Refining a nanobody against a YgfJ family protein

The surface this nanobody covers is built around a short strand with an exposed tryptophan, flanked by loops and by helices bearing leucines, lysines and arginines. It belongs to the target, a molybdenum hydroxylase accessory protein of the YgfJ family from Cyclobacteriaceae, and the sequence here may be a single domain. All structures and binding effects below come from computation, with nothing measured.

Target sequence: MDKFPIGIIILAAGGSLRLGQPKQLLAYEGKTLLENAINAGRESKAIDCVVVLGGNEEVIRKQLDLKHTWVISNPDWEKGMSASLRLGLKLLITKRSLDAVLLMLVDQPFVDATLLDKMMTKWVNNGKGIVACAYQNTLGVPAIFGKEYFPELLALSDAEGAKKVIYSHPLETMAIDFPLGIVDVDTQQDYEKLLRKS

Starting nanobody: QVQLAETGGGLVQPGGARTLSCAASESIGGNWLLGWYRQAPGKPRELVAEISSFGSTNYGDSLKGRFTISRDNAANTVNLQMNNLAPEDTALYYCNAKRFTDSGVDDYWGQGTQVTVSS

Residues are numbered sequentially along each chain, without an antibody numbering scheme. Replacements are always in the nanobody, the binder, and fall in its binding loops, CDR1, CDR2 and CDR3. Each round is compared with the parent sequence, meaning the best design so far.

Round 1. Binder G104, in CDR3, only grazes target K90. Would G104S be considered an affinity-maturing change?

Result: Yes, predicted affinity improves, and G104S enters the parent sequence. The serine itself still makes little contact, but the loop around it shifts. Binder D102 now rests against target A83 and binder V105 against target K90, while the backbone hydrogen bonds from binder T101 and D102 to K90 disappear. Serine is less flexible than glycine and may favor a better-fitting loop shape.

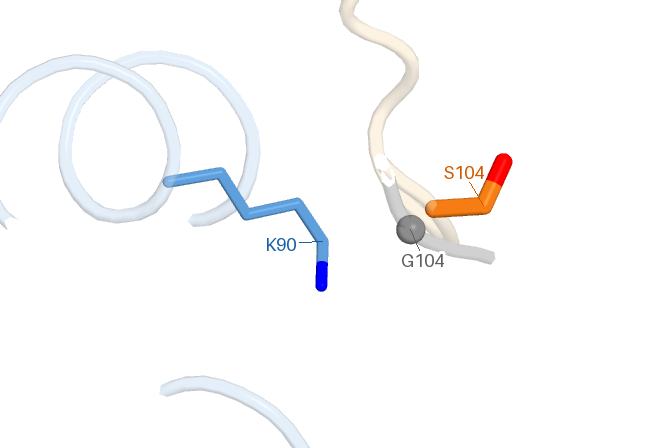
G104S beside target K90, with the old side chain in gray, the new one in orange and target residues in blue. Here and below, any dashes link polar atoms that lie close in one sampled model; the description keeps to bonds found in a majority of the models.

Round 2. In CDR1, binder G30 shares a backbone hydrogen bond with target S73. In CDR3, binder D102 forms salt bridges with target K79 and R86 and touches A83, though it also lies near the target's acidic D76 and D158. Do G30H and D102W together help or hurt?

Result: They hurt predicted binding badly, and the model can no longer place the nanobody reliably. Tryptophan cannot form the salt bridges, and histidine may crowd a close backbone contact. Either or both could be responsible.

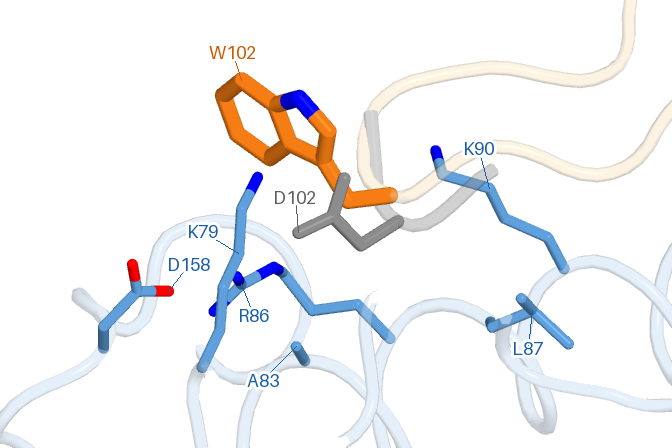
D102W, laid onto the parent's pose, among target K79, A83, R86, K90 and D158.

Round 3. Binder S103, in CDR3, makes only a glancing contact with target K90. Does S103Y reduce binding to the target?

Result: Yes, predicted binding falls sharply, and no dependable binding arrangement emerges. The serine's slight contact hardly explains such a loss. A rigid aromatic ring may be hard to accommodate here, or may disturb the loop carrying binder D102.

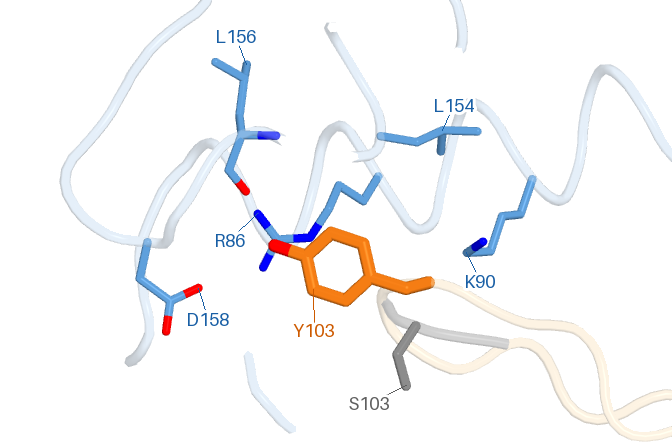
S103Y, laid onto the parent's pose, near target R86, K90, L154, L156 and D158.

Round 4. Binder S53, in CDR2, hydrogen bonds to target R61 through both backbone and side chain. Is it true that S53E would leave binding unaffected?

Result: No, binding is predicted to drop. The glutamate lies against R61 and forms a salt bridge with it, but it gives up the serine's hydrogen bonds and brings negative charge close to target E57. Those costs probably outweigh the new ion pair, so look at a charged residue's neighbors before pairing with it.

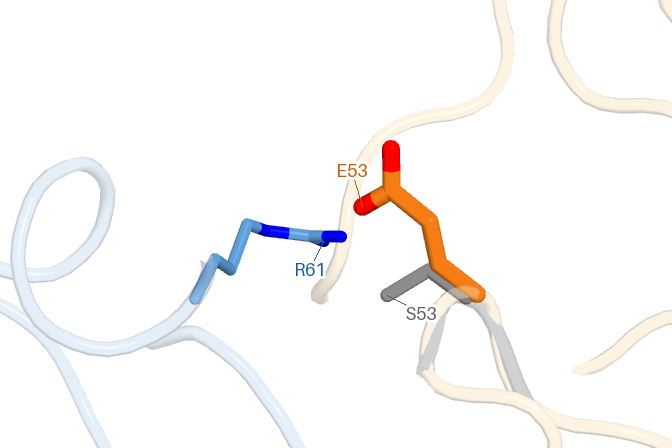
S53E next to target R61.

Round 5. Binder N31, in CDR1, rests on P75 in a target loop. What does N31H do to the interaction?

Result: It loosens the modelled interaction. Histidine still touches P75, so the contacts do not explain the decline. Asparagine's compact, polar side chain may simply suit the shape of this loop better.

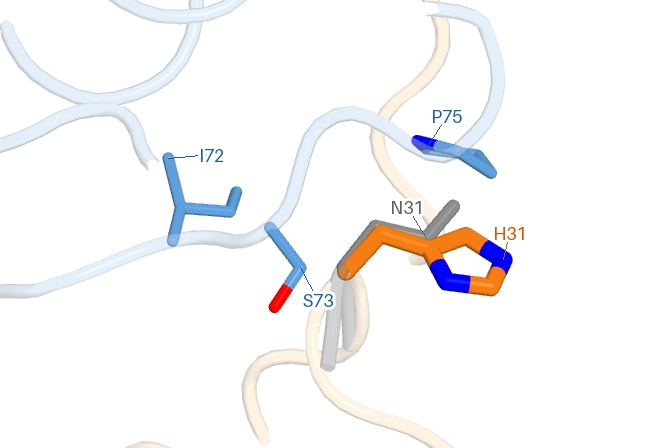
N31H beside target I72, S73 and P75.

Round 6. Binder E50, in CDR2, lies against W70, the target's exposed tryptophan. Would E50Q be considered an affinity-maturing change?

Result: No, it severely erodes predicted affinity, leaving the nanobody's placement uncertain. Glutamine is nearly the same size and shape as glutamate, which points to the negative charge as the important feature. Target K95 is nearby and is a plausible partner for that charge.

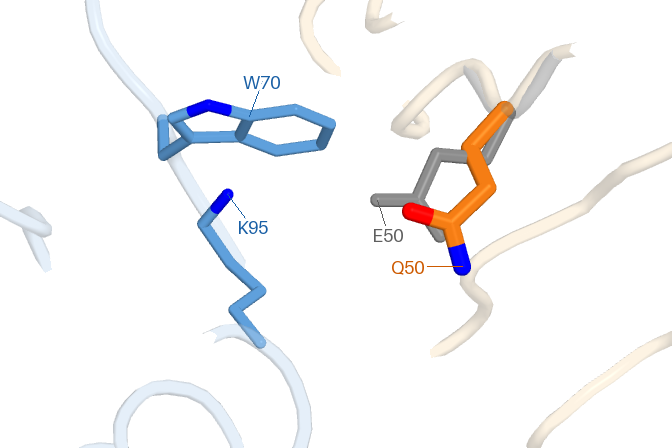
E50Q, laid onto the parent's pose, with target W70 and K95.

Round 7. Binder K98, in CDR3, leans on T94 in a target helix. Does K98A help or hurt?

Result: It helps in the prediction, and K98A is carried forward. Alanine makes no lasting contact with the target, while binder L33 gains one with target L91. This helix already carries target K90 and K95, so removing a long, positive side chain may ease repulsion or let the surfaces settle closer.

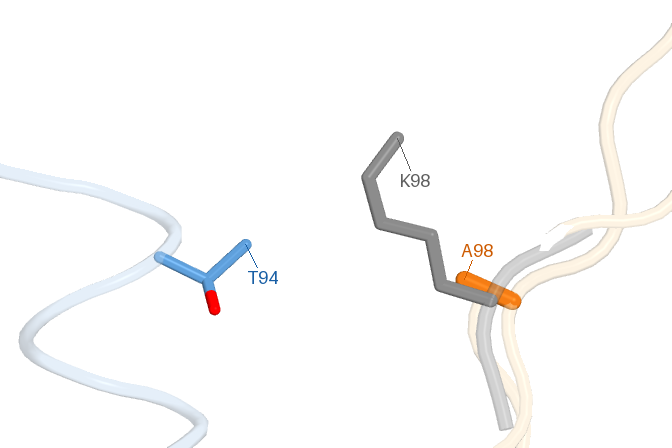
K98A near target T94.

Round 8. Binder L33, in CDR1, now touches both W70 and L91 of the target. Does L33I reduce binding?

Result: No, it increases predicted binding, and L33I joins the parent sequence. Isoleucine keeps the W70 contact but loses the one with L91, so the contacts alone do not account for the gain. Its branch close to the backbone may steady the local structure or fit the tryptophan better.

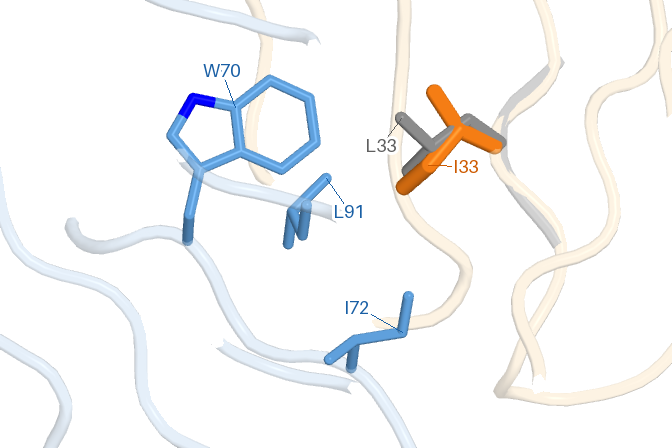
L33I with target W70, I72 and L91.

Round 9. Binder F100, in CDR3, nestles among target I72, L87, K90, L91 and T94. Is it true that F100L would leave binding unaffected?

Result: No, predicted binding drops steeply, and the model finds no convincing complex. Leucine is also hydrophobic, but it is smaller and lacks a flat ring. This largely nonpolar patch between strand and helix seems to need the breadth of phenylalanine.

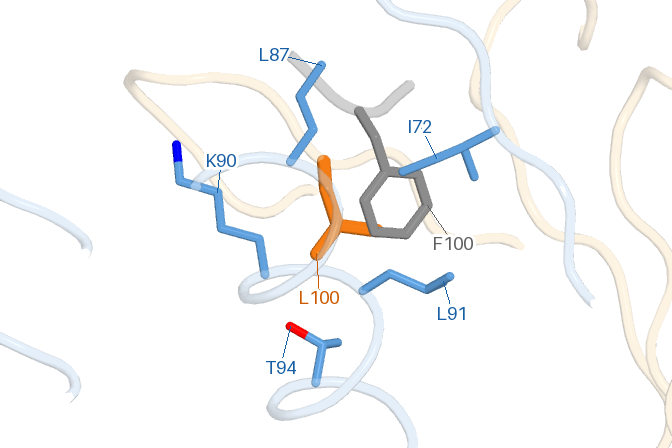
F100L among target I72, L87, K90, L91 and T94.

Round 10. Binder S52, in CDR2, sits against target W70. What does S52Y do to the interaction?

Result: It greatly loosens the predicted interaction, to the point that the nanobody has no reliable position on the target. Aromatic rings can stack on tryptophan when there is room. Here even a serine reaches W70, so tyrosine probably holds the two surfaces apart.

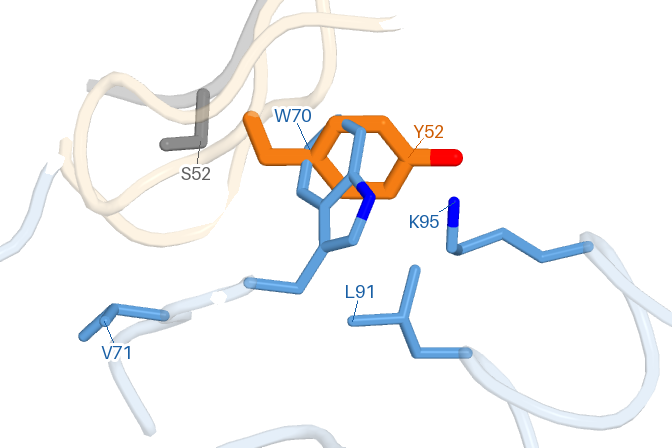
S52Y, laid onto the parent's pose, near target W70, V71, L91 and K95.

Round 11. Binder S103 is still in place, just brushing target K90. Would S103R be considered an affinity-maturing change?

Result: No, predicted affinity stays about flat, and the parent sequence stands. Arginine puts a positive charge near target R86, and binder F100 loses contact with target L87, at little apparent cost. Since this long side chain is tolerated, the trouble with tyrosine in round 3 is more likely its rigid shape than size alone.

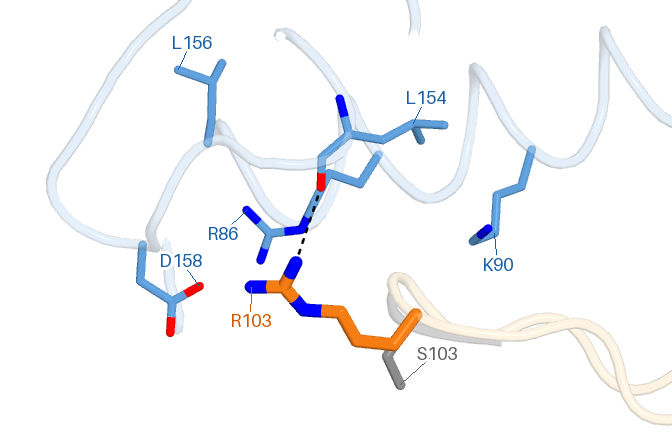
S103R near target R86, K90, L154, L156 and D158.

Round 12. Binder S52 remains in contact with target W70. Does S52G help or hurt?

Result: Neither, in the prediction, so the serine stays. Glycine scarcely reaches W70, and binder F54 slips away from target I72. Together with round 10, this suggests that position 52 mainly needs to be small and that the serine side chain adds little.

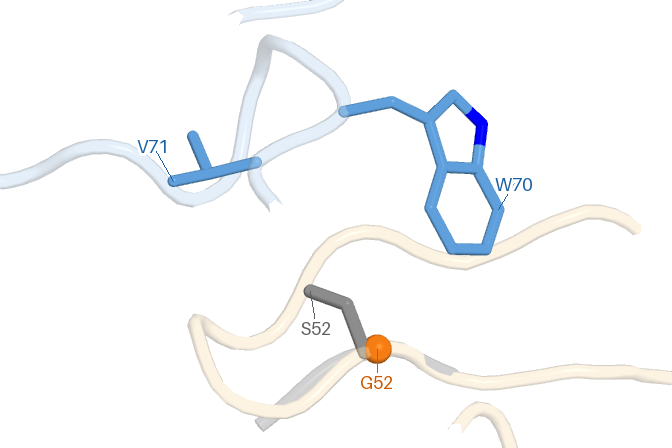
S52G beside target W70 and V71.

Round 13. Binder F54, in CDR2, fits among target L53, E57, R61, L66, V71 and I72. Binder T101, in CDR3, lightly touches target L87 and K90. Do F54Y and T101S together reduce binding?

Result: Yes, they reduce predicted binding greatly. The tyrosine lies against target R61 and S73 and hydrogen bonds to S73, abandoning the nonpolar contacts. Binder S53 also loses its side-chain hydrogen bond to R61, and binder F100 its contact with target L87. S101 touches the target as lightly as the threonine does. A hydroxyl unsuited to the pocket is the likelier cause, although neither replacement is tested alone.

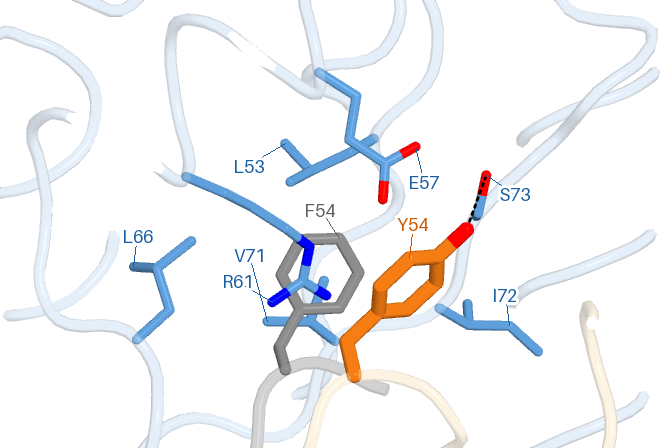
F54Y with target L53, E57, R61, L66, V71, I72 and S73.

Round 14. Binder G30 holds its backbone hydrogen bond to target S73, and binder G55, in CDR2, skims target K67. Is it true that G30S with G55Y would leave binding unaffected?

Result: Yes, predicted binding is essentially unaffected, and neither replacement is kept. S30 preserves the backbone bond and adds hydrogen bonds to target E57 and R61. Y55 makes little contact, and binder F54 loses touch with target I72. Exposed hydrogen bonds compete with water and may be worth little, or the two replacements may offset each other.

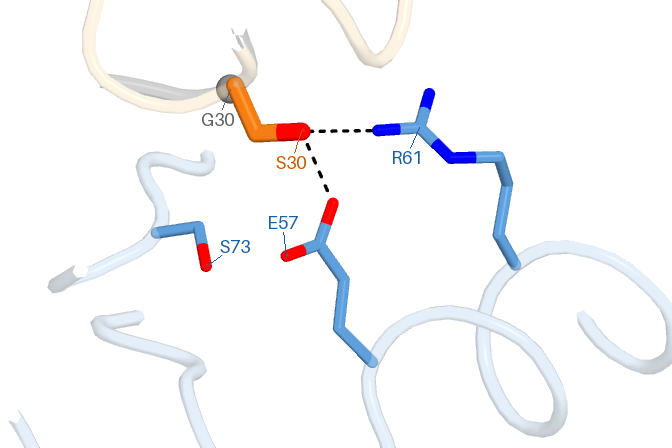
G30S near target E57, R61 and S73.

Round 15. Binder N31 still rests on target P75. What does N31L do to the interaction?

Result: It loosens the predicted interaction drastically, with no trustworthy arrangement of the complex. Leucine might seem a natural partner for proline, yet it fares worse than histidine in round 5. Both results suggest that asparagine's polarity and shape matter, perhaps for holding CDR1 in position.

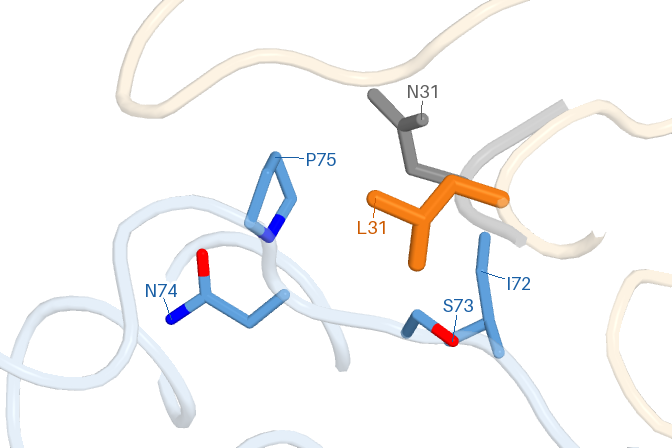
N31L, laid onto the parent's pose, beside target I72, S73, N74 and P75.

Round 16. Binder N58, in CDR2, touches target W70. Would N58E be considered an affinity-maturing change?

Result: No, predicted affinity holds about level, and the parent sequence is unchanged. Glutamate keeps the W70 contact and adds a salt bridge with target K95. The attraction may only repay the cost of drawing the charges out of water, particularly with binder E50 already near that lysine.

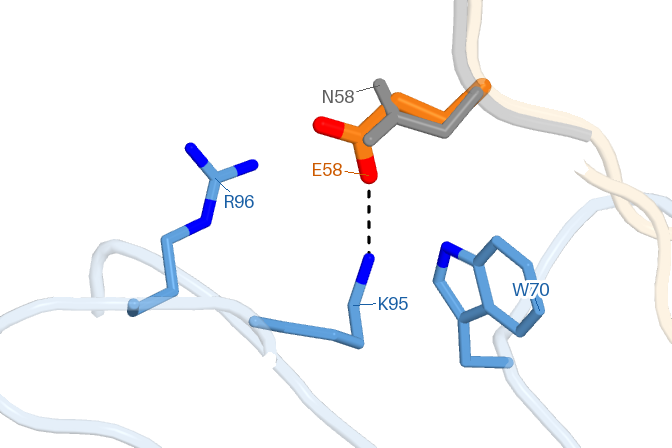
N58E with target W70, K95 and R96.

Round 17. Binder I28, in CDR1, has no lasting target contact. Binder S56, in CDR2, touches target K67 and W70 and hydrogen bonds to the backbone of target T69. Do I28V and S56T together help or hurt?

Result: They help predicted binding, and both are carried forward. T56 hydrogen bonds to the backbone of target L66, K67 and T69 and lies against K67, T69 and W70. Binder G30 gains a further hydrogen bond to target S73, while V28 stays off the interface. Threonine keeps the hydroxyl and adds a methyl group, a plausible source of the gain, but an indirect effect of I28V cannot be excluded.

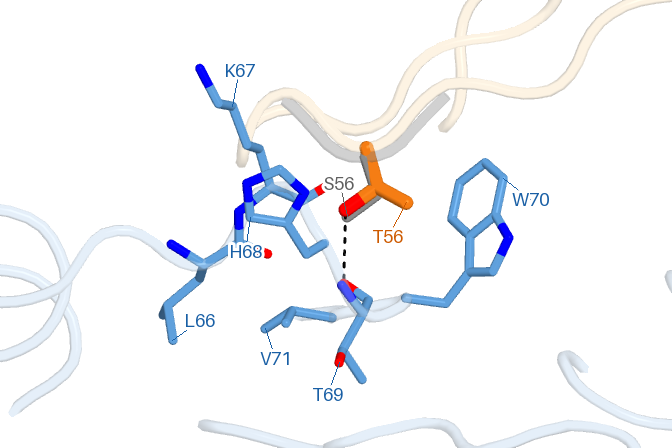
S56T against target L66, K67, H68, T69, W70 and V71.

The best design overall is the round 17 sequence, carrying I28V, L33I, S56T, K98A and G104S. It is predicted to bind far better than the starting nanobody, and its interface is modelled with confidence.

Final nanobody: QVQLAETGGGLVQPGGARTLSCAASESVGGNWILGWYRQAPGKPRELVAEISSFGTTNYGDSLKGRFTISRDNAANTVNLQMNNLAPEDTALYYCNAARFTDSSVDDYWGQGTQVTVSS

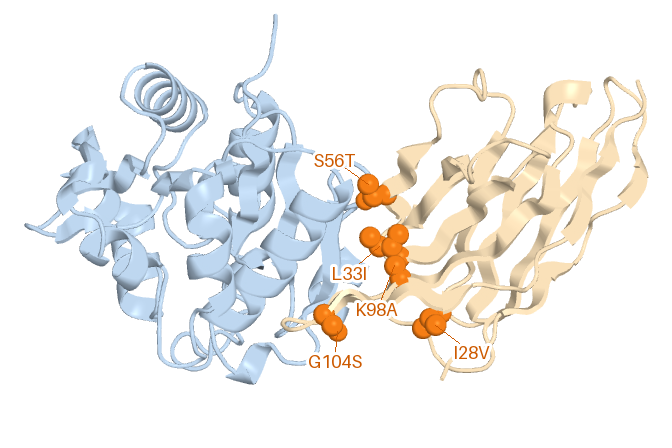
The whole final complex, with the target in pale blue, the binder in pale orange and the side chains that differ from the start as orange spheres.

What does this target want from a binder? The predictions favor phenylalanine at binder positions 54 and 100, the first in the pocket around target L53, L66 and V71, the second against target I72, L87 and L91. Around target W70 they favor isoleucine at binder 33, a small residue at 52 and glutamate at 50, which pairs with target K95 in the final model.

The favored polar positions on the binder are N31 against target P75, S53 bonding to target R61, and the backbone of G30 meeting target S73. Binder T56 follows the target's loop backbone and binder D102 pairs with target K79 and R86, though both are tested only alongside another replacement. In CDR3, alanine at 98 and serine at 104 appear to help indirectly.

The predictions argue against tyrosine at binder 52 or 103, leucine at 100, histidine or leucine at 31, glutamate at 53, removing the charge at 50 and, less certainly, tyrosine at 54. Added salt bridges bring no predicted gain in these rounds, and the improvements come from modest changes around the existing anchors.